# Substitutions at the interface of a nanobody and a bacterial sensory transduction regulator

The target was a bacterial sensory transduction regulator.

Target sequence: MKYIILFAALLITNLSFSQNMSNDKLDTIFKTVSDTIQGENGRWQFVINDIPIICVTDVNHNRMRIISPIIEYSKLDEEMKTNALVANFHTALDVKYAISENLLWSVFIHPLKELTEKQVADAVKQVYLAHVNFGTTYSSTPLVFPGSNKNIEEKDEPKKTTFKTHKA

Starting nanobody sequence, numbered consecutively rather than by an antibody scheme: DVQLVESGGGLVQAGGSLRLSCAASGFIFIPHNMYWGRQAPGKGREWVSGIFGYFGFTAYASSVKGRFTISRDNAKNTLYLQMNNLKPEDTALYYCAKWSLRRPGLFYWGQGTQVTVSS

Predicted structure:
């Protein structure tokens, strides 16, 4: 009877460790959700609907970041800066708008091991939506958009003036 | 509009060095894959070197590995090619290029800068 209880306690402990988020699990998740991906082992860049998303992990300090560059700092007016700060309190949810490297970014920062796969997938979506919705709703959640086939909606307008791209 | 403007070409003796620059504008520089290519007189275009994505992984054609170094300055939106131990067969029009993040996507290249290596 004592050994049965002790064995069950050891089994529960082992299951808890197997649930830790890791670089290997992240690699599988990002390959599943992305259109294209490059990198490995704590340093990934991938694309969702033409939006670049970058993930960096630090296993030793139990940290991770999911980030996306939005716009050059020089193109931010004061209204955009204010709206981003307000959104960080209200509509950006678990992500934030932040300035670094002369760019505005959509940013998610979290301890690595404690994340579930569902939370990682949700964080990717939030980073993506905050990027797409910059300049409009400043929102990281699907509550601002109707549900879609990928739970990510492309902001779709007639693009007659913005899609002329040719040689440099 | 995407613009890629190369500079730094010129005439140089065999064994010499040059540094090419490519000033980029019209897109967010950091996450893009950037390349150097070249076209020698009477020959097709040849891939030379690339620098890839946010983390800046690099690759080189075997003909230039160990002699050429690709780099970038993200604060200046500028791509570089350091060319050492130049050979007459390196004589070509050198151009920088990028692809869009999407595949298949648009491919952009500059007008190029001439490198001439005399024996």
């Amino acid at each position: 009877m004592k050994y049965i209880i002790l064995f069950a306690a050891l089994l529960i402990t082992n299951l808890s460790f197997s649930q830790n988020m890791s670089n290997d699990k992240l690699d599988t998740i990002f390959k599943t959700v992305s259109d294209t991906i490059q990198g490995e082992n704590g340093r990934w860049q991938f694309v969702i609907n033409d939006i670049p998303i970058i993930c960096v992990t630090d296993v030793n300090h139990n940290r991770m970041r999911i980030i996306s560059p939005i716009i050059e700092y020089s193109k931010l007016d004061e209204e955009m800066k204010t709206n981003a700060l307000v959104a960080n309190f209200h509509t950006a949810l678990d992500v934030k708008y932040a300035i670094s490297e002369n760019l505005l970014w959509s940013v998610f920062i979290h301890p690595l091991k404690e994340l579930t796969e569902k939370q990682v997938a949700d964080a990717v979506k939030q980073v993506y939506l905050a990027h797409v919705n910059f300049g409009t709703t400043y929102s990281s959640t699907p509550l601002v958009f109707p549900g879609s086939n990928k739970n990510i909606e492309e902001k779709d307008e007639p693009k007659k003036t913005t899609f002329k791209t040719h040689k440099a | 509009d995407v613009q890629l403007v190369e500079s730094g070409g010129g005439l140089v003796q065999a064994g010499g060095s040059l540094r090419l620059s490519c000033a980029a504008s019209g897109f967010i520089f950091i996450p893009h894959n950037m390349y150097w290519g070249r076209q020698a007189p009477g020959k097709g275009r040849e891939w030379v070197s690339g620098i890839f994505g946010y983390f800046g992984f690099t690759a080189y054609a075997s003909s230039v590995k160990g002699r050429f170094t690709i780099s970038r300055d993200n604060a200046k939106n500028t791509l570089y090619l350091q060319m050492n131990n130049l050979k007459p067969e390196d004589t070509a029009l050198y151009y920088c290029a990028k692809w869009s993040l999407r595949r298949p996507g648009l491919f952009y290249w500059g007008q190029g800068t001439q490198v001439t290596v005399s024996s």

All structures and effects on binding described here came from computation, and none was measured.

## CDR1, CDR2 and the target's strands

The first variant combined I30W in CDR1 with L106Q in CDR3. Ile30 had only grazed target Glu101 and Leu103, and Leu106 had made no consistent contact. The result was a large predicted loss, and the starting design remained the template. No reliable binding pose emerged, so the contacts could not show which substitution was responsible.

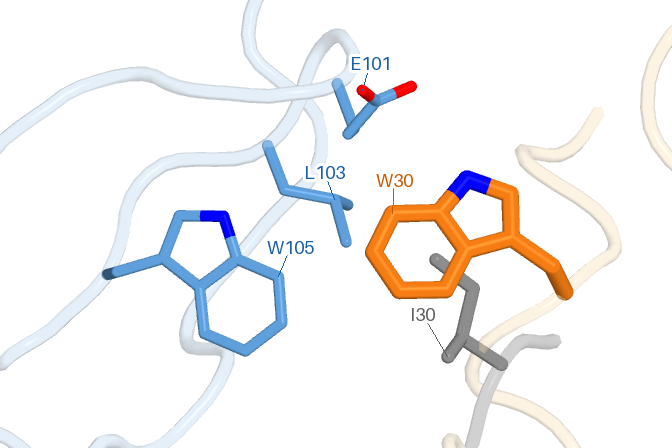
I30W beside target Glu101, Leu103 and Trp105, with the old side chain in gray, the new one in orange and target residues in blue. These views use one predicted model apiece and draw its polar contacts as dashes; the text counts only contacts that most of the models share.

F52T and F57D replaced two CDR2 phenylalanines that lightly touched target Gln38 and Gly39, respectively. This variant was a better predicted binder and became the template. Thr52 still brushed Gln38, while Asp57 formed a salt bridge with target Arg43. The pose shifted, allowing binder Asn33 to hydrogen-bond to Gln38 and binder Tyr54 to reach target Ile67. The benefit may have come from shedding underused aromatic bulk, from the charge pair or from the repositioning, and could not be assigned to either substitution.

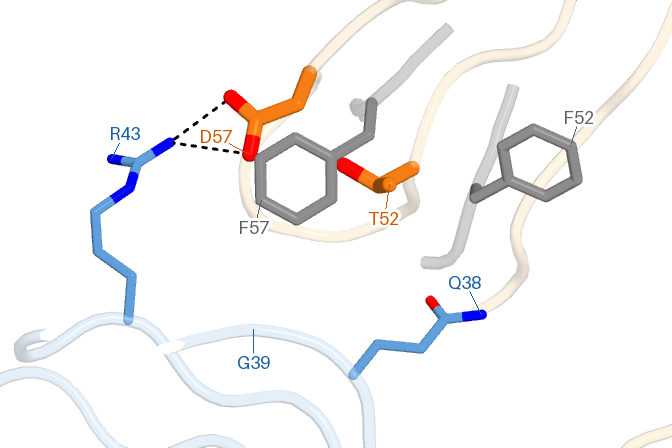
F52T and F57D with target Gln38, Gly39 and Arg43.

P31T altered a CDR1 proline that rested against target Pro52 and Pro69 and hydrogen-bonded through its backbone to target Gln45. Predicted affinity rose, and the substitution was carried forward. Thr31 kept both proline contacts, although the hydrogen bond was absent in the shifted pose. Framework Asn77 gained a hydrogen bond to target Glu72, and binder Ile28 left target Ile71. Binder Leu101 exchanged target Pro52 for Ile37 and a backbone hydrogen bond to Thr36. Releasing proline's backbone constraint plausibly let the nanobody settle differently.

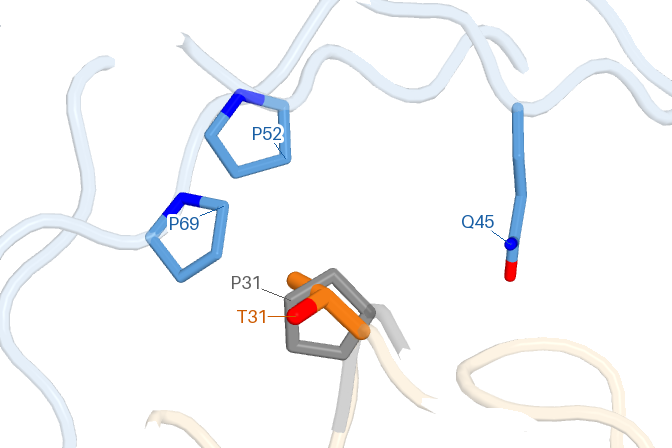
P31T among target Gln45, Pro52 and Pro69.

G53R and F55G were introduced together in CDR2. Gly53 had made marginal contact with target Gln45, whereas Phe55 had lain across target Arg43, Trp44, Ile54 and Val56. The pair gave a far poorer predicted binder and was dropped. The complex could not be modelled with confidence. Removing the ring probably cost substantial packing, and arginine may have crowded the space around position 53.

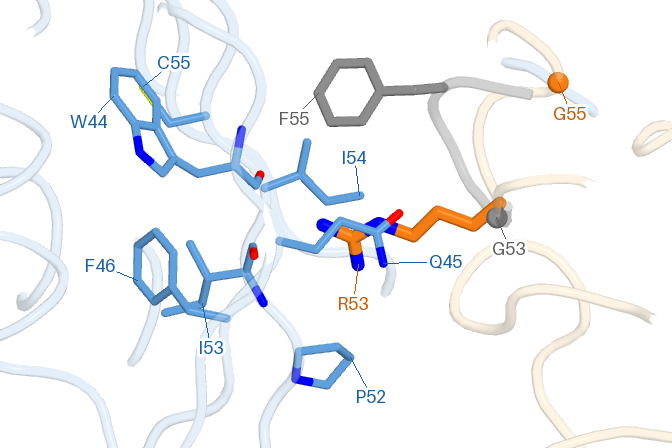
G53R and F55G, overlaid on the template's pose, near target Trp44, Gln45, Pro52 and Ile54.

## CDR3 and the surface around target Asp50 and Pro52

R102D reversed the charge of a CDR3 arginine that lay against target Asp50 and formed a salt bridge with it. Predicted affinity was essentially unchanged, and the template kept Arg102. In an altered pose, Asp102 touched target Val47 while remaining near the like-charged Asp50. The rearrangement may have offset the unfavorable electrostatics in this template.

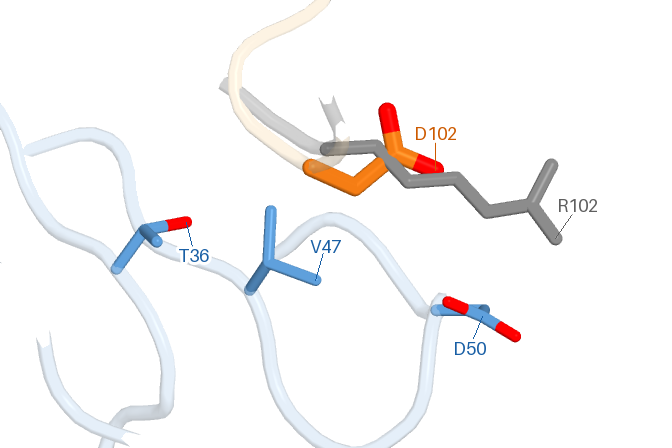
R102D with target Thr36, Val47 and Asp50.

The next variant paired T31M with Y54V. Thr31 had contacted target Pro52 and Pro69, and Tyr54 had covered a hydrophobic patch formed by target Ile54, Val56, Ile67 and Trp105. Predicted affinity fell steeply, and neither change was kept. There was no dependable pose to inspect. Valine was probably too short to span the patch, although a contribution from Met31 could not be excluded.

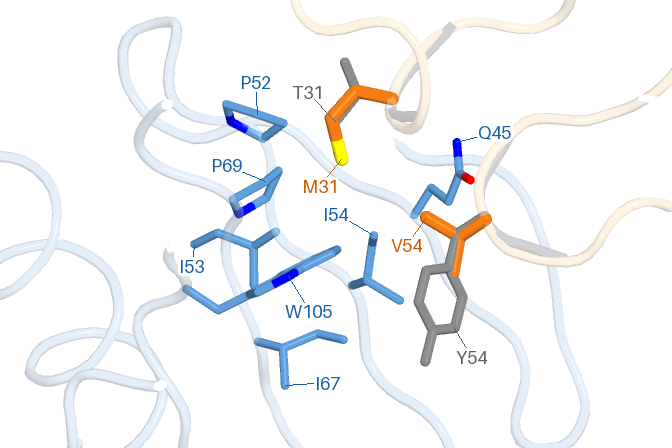
T31M and Y54V, superimposed on the template's pose, with target Pro52, Ile54, Ile67, Pro69 and Trp105.

T31F alone placed an aromatic ring where threonine had met the two target prolines. It brought neither a clear predicted gain nor a loss, so Thr31 stayed. Phe31 made a backbone hydrogen bond to target Gln45 and packed against Gln45, Val47, Pro52 and Ile54, but no longer against Pro69. The site evidently had room for a large side chain, with the new contacts perhaps only compensating for what was given up.

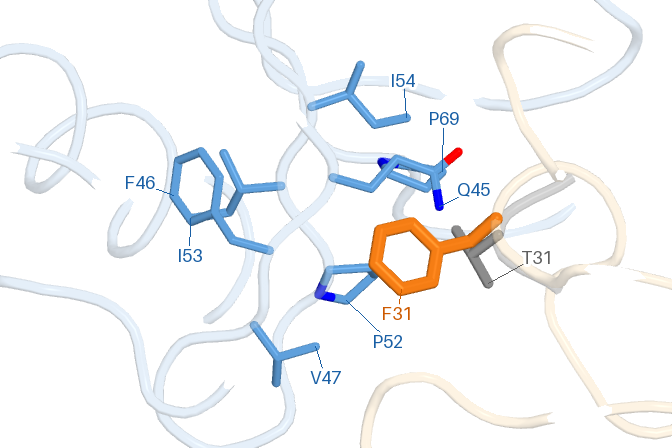
T31F beside target Gln45, Val47, Pro52, Ile54 and Pro69.

W99E put an acidic residue in place of a CDR3 tryptophan that scarcely reached target Gln38. A large predicted gain followed, and this variant became the template. Glu99 itself had no persistent target contact. Nearby, binder Leu101 returned to target Pro52, giving up Ile37, Gln38 and its backbone hydrogen bond to Thr36. These contacts did not readily explain the size of the effect. One possibility was that the bulky tryptophan had held CDR3 in a less suitable conformation.

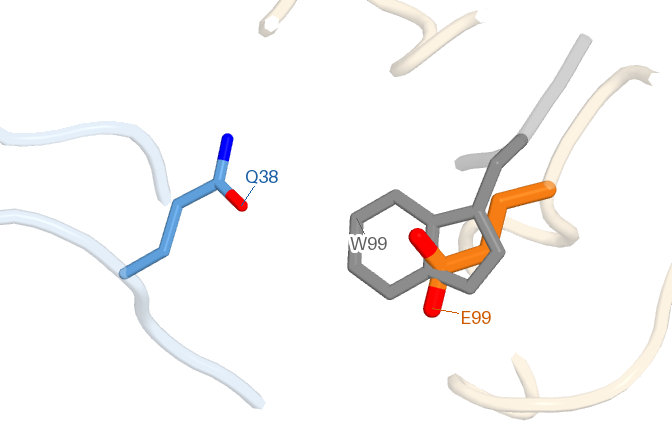
W99E and target Gln38.

## CDR1 near target Gln38 and Gln45

N33Q added a methylene group to the CDR1 side chain that hydrogen-bonded to target Gln38. The variant was a poorer predicted binder, and Asn33 was retained. Gln33 still made the hydrogen bond, so no missing contact accounted for the difference. The longer, more flexible side chain may have paid a higher conformational price to reach the same partner.

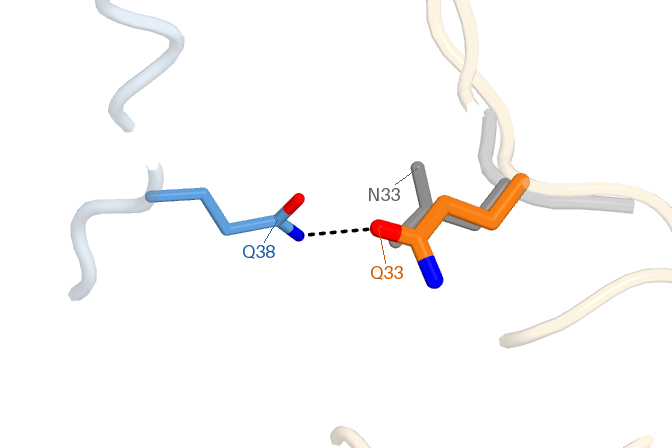
N33Q next to target Gln38.

At the neighboring position, H32I replaced a histidine in glancing contact with target Gln45. Predicted binding held steady, and the template was left as it was. Ile32 made no lasting contact, suggesting that this side chain contributed little to the interface.

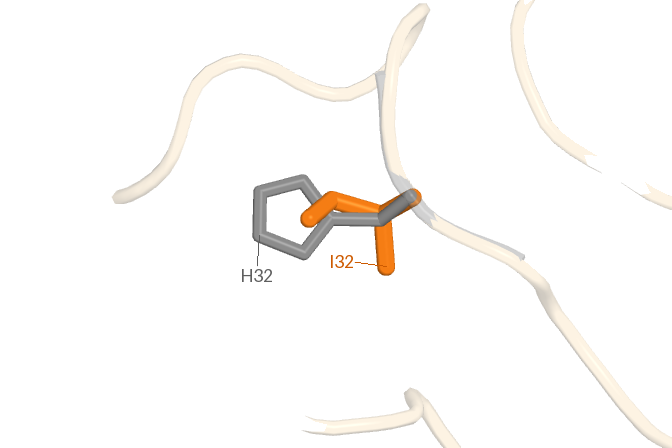
H32I, with no target residue near enough to be drawn.

## Around the charged target residues Asp50 and Arg43

R102D was made again, now in the template carrying Glu99, where Arg102 still formed its salt bridge with target Asp50. This time predicted affinity fell sharply, and the arginine was kept. The pose moved, and Asp102 lay directly against Asp50, without the Val47 contact seen earlier. Repulsion between the carboxylates was a likely cause, perhaps harder to escape in a loop that already carried Glu99. Tolerance of a substitution in one template therefore did not guarantee tolerance in another.

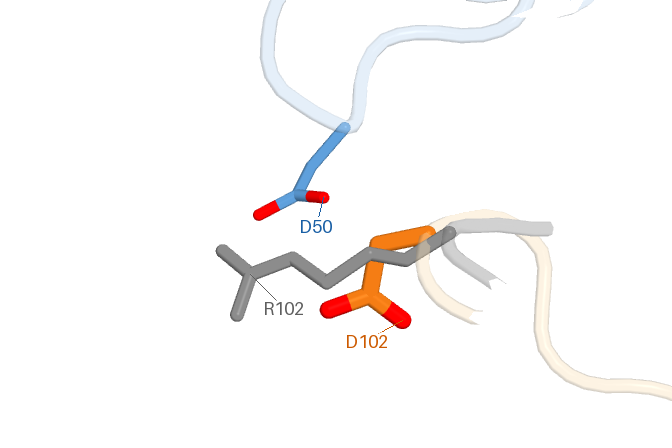
R102D beside target Asp50.

F55L substituted a smaller aliphatic side chain for the CDR2 ring that contacted target Arg43, Trp44, Ile54 and Val56. The predicted loss was large, and Phe55 stayed. Leu55 touched target Arg43, Trp44 and Gln45 and made backbone hydrogen bonds to Arg43 and Gln45, but reached neither Ile54 nor Val56. Binder Asn33 gained a hydrogen bond to Gln45, while binder Thr31 lost the backbone bond it made to that residue in this template. The added polar contacts apparently could not replace the ring's hydrophobic coverage.

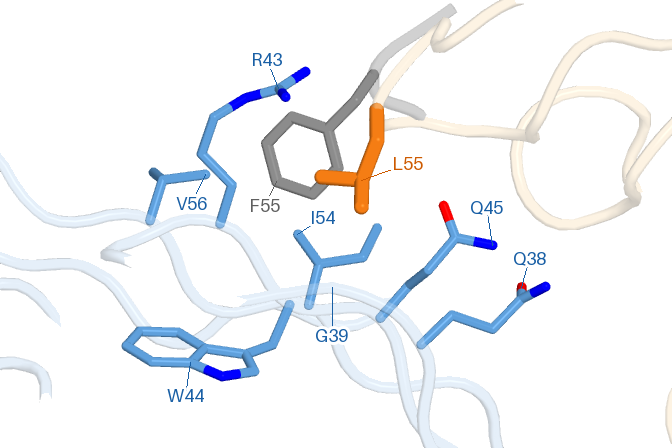
F55L with target Arg43, Trp44, Gln45, Ile54 and Val56.

D57S removed the CDR2 carboxylate that paired with target Arg43. The variant was a comparable predicted binder, and the template kept Asp57. Ser57 had no stable target contact, while binder Arg102 added packing against target Asp50. The Arg43 salt bridge thus seemed dispensable, as can happen when desolvation cancels much of a charge pair's attraction. The earlier predicted gain from F52T and F57D probably owed more to removing one or both phenylalanines.

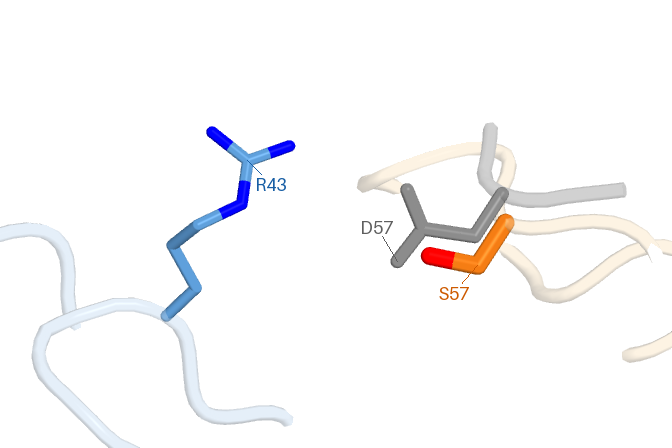
D57S and target Arg43.

## CDR1 and CDR2 from target Gln38 to the hydrophobic patch

N33Y and G53S enlarged the asparagine bonded to target Gln38 and the glycine that skimmed target Gln45. Together they produced a much poorer predicted binder, which was set aside. Tyr33 both hydrogen-bonded to Gln38 and packed against it, and Ser53 gained a hydrogen bond to Gln45, but the pose shifted. The local contacts did not explain the loss, though the extra bulk at either site may have disturbed the overall fit.

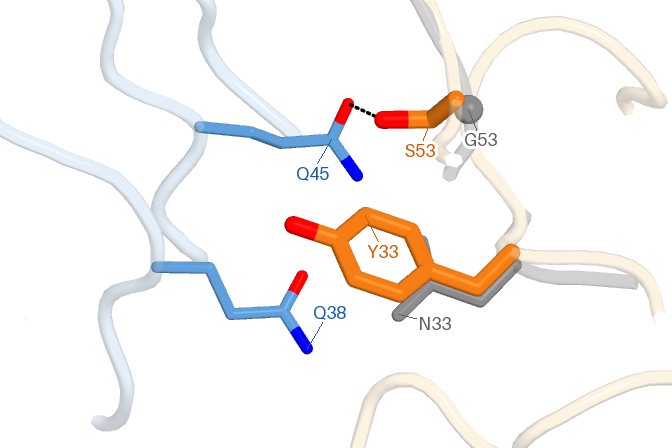
N33Y and G53S with target Gln38 and Gln45.

T31M was then combined with Y54F. Both original residues had made backbone hydrogen bonds to target Gln45, with Thr31 resting on target Pro52 and Pro69, and Tyr54 on target Ile54, Ile67 and Trp105. Predicted affinity fell, leaving the template unchanged. Met31 preserved the threonine's contacts and added packing against target Gln45 and Ile54. Phe54 held the hydrophobic patch but lacked the hydrogen bond, and binder Ile28 lost target Leu103. Either the missing tyrosine hydroxyl or a methionine-induced displacement of CDR1 could have been responsible.

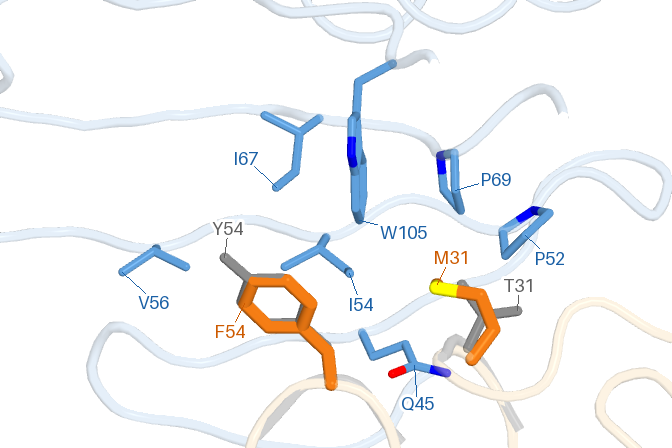
T31M and Y54F among target Gln45, Pro52, Ile54, Ile67, Pro69 and Trp105.

Another variant joined N33Y to Y54M, altering the partner of target Gln38 along with the tyrosine that engaged target Gln45, Ile54, Ile67 and Trp105. It incurred a large predicted loss and was not adopted. In a changed pose, Tyr33 again bonded to and leaned on Gln38, while Met54 retained only target Ile54 and Ile67. Losing Trp105 and the Gln45 bond was a plausible cause, but Tyr33 had also appeared in an earlier large predicted loss and may have contributed.

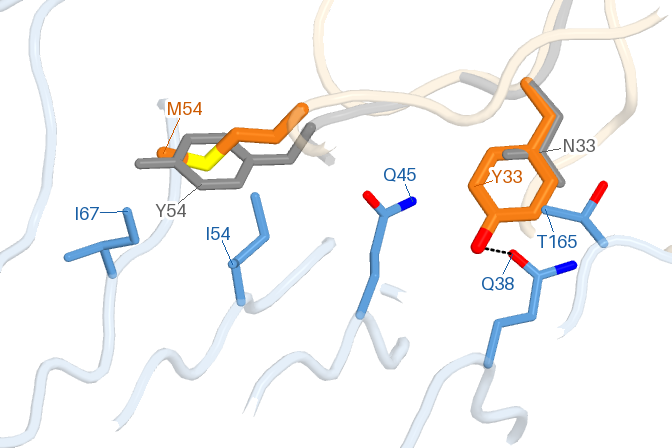
N33Y and Y54M, with the template overlaid on the variant's pose, near target Gln38, Gln45, Ile54 and Ile67.

## The interface as a whole

The best design carried P31T, F52T, F57D and W99E. It was a far better predicted binder than the starting nanobody, and its interface was modelled with confidence.

Its sequence was: DVQLVESGGGLVQAGGSLRLSCAASGFIFITHNMYWGRQAPGKGREWVSGITGYFGDTAYASSVKGRFTISRDNAKNTLYLQMNNLKPEDTALYYCAKESLRRPGLFYWGQGTQVTVSS

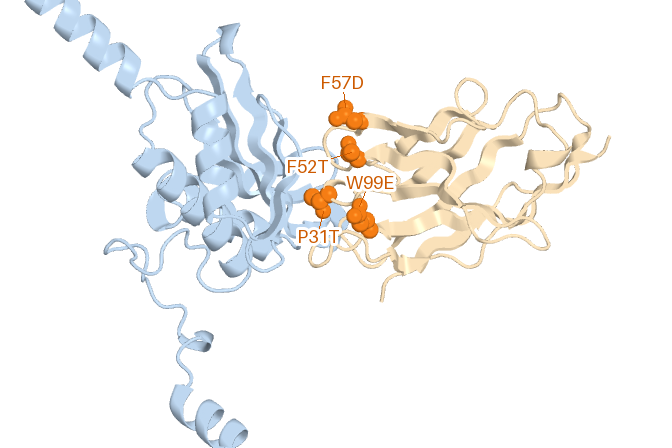
The whole final complex, with the target in pale blue, the binder in pale orange and the side chains that differ from the start as orange spheres.

The predictions favored two aromatic CDR2 residues lying on the target's strands. Phe55 covered target Arg43, Trp44, Ile54 and Val56, where even leucine was a poor substitute. Tyr54 covered target Ile54, Ile67 and Trp105 and bonded to Gln45, although its importance was inferred only from paired substitutions.

Around this core, the models favored a short amide at binder position 33 facing target Gln38 and, once Glu99 was present, arginine at 102 facing target Asp50. At position 31, beside target Pro52, threonine was preferred to proline, and phenylalanine did about as well as threonine. Binder Ile28, Ile30 and Leu101 supplied further hydrophobic contacts, including target Leu103, Trp105 and Val47, respectively. Positions 32 and 57 tolerated isoleucine and serine, respectively.

Smaller polar residues were favored over aromatics that hardly reached the target, most clearly at binder position 99 and jointly at 52 and 57. The predictions argued against shrinking the core aromatics, lengthening residue 33 or placing an acid opposite target Asp50, and, on evidence from paired changes alone, against enlarging binder Gly53.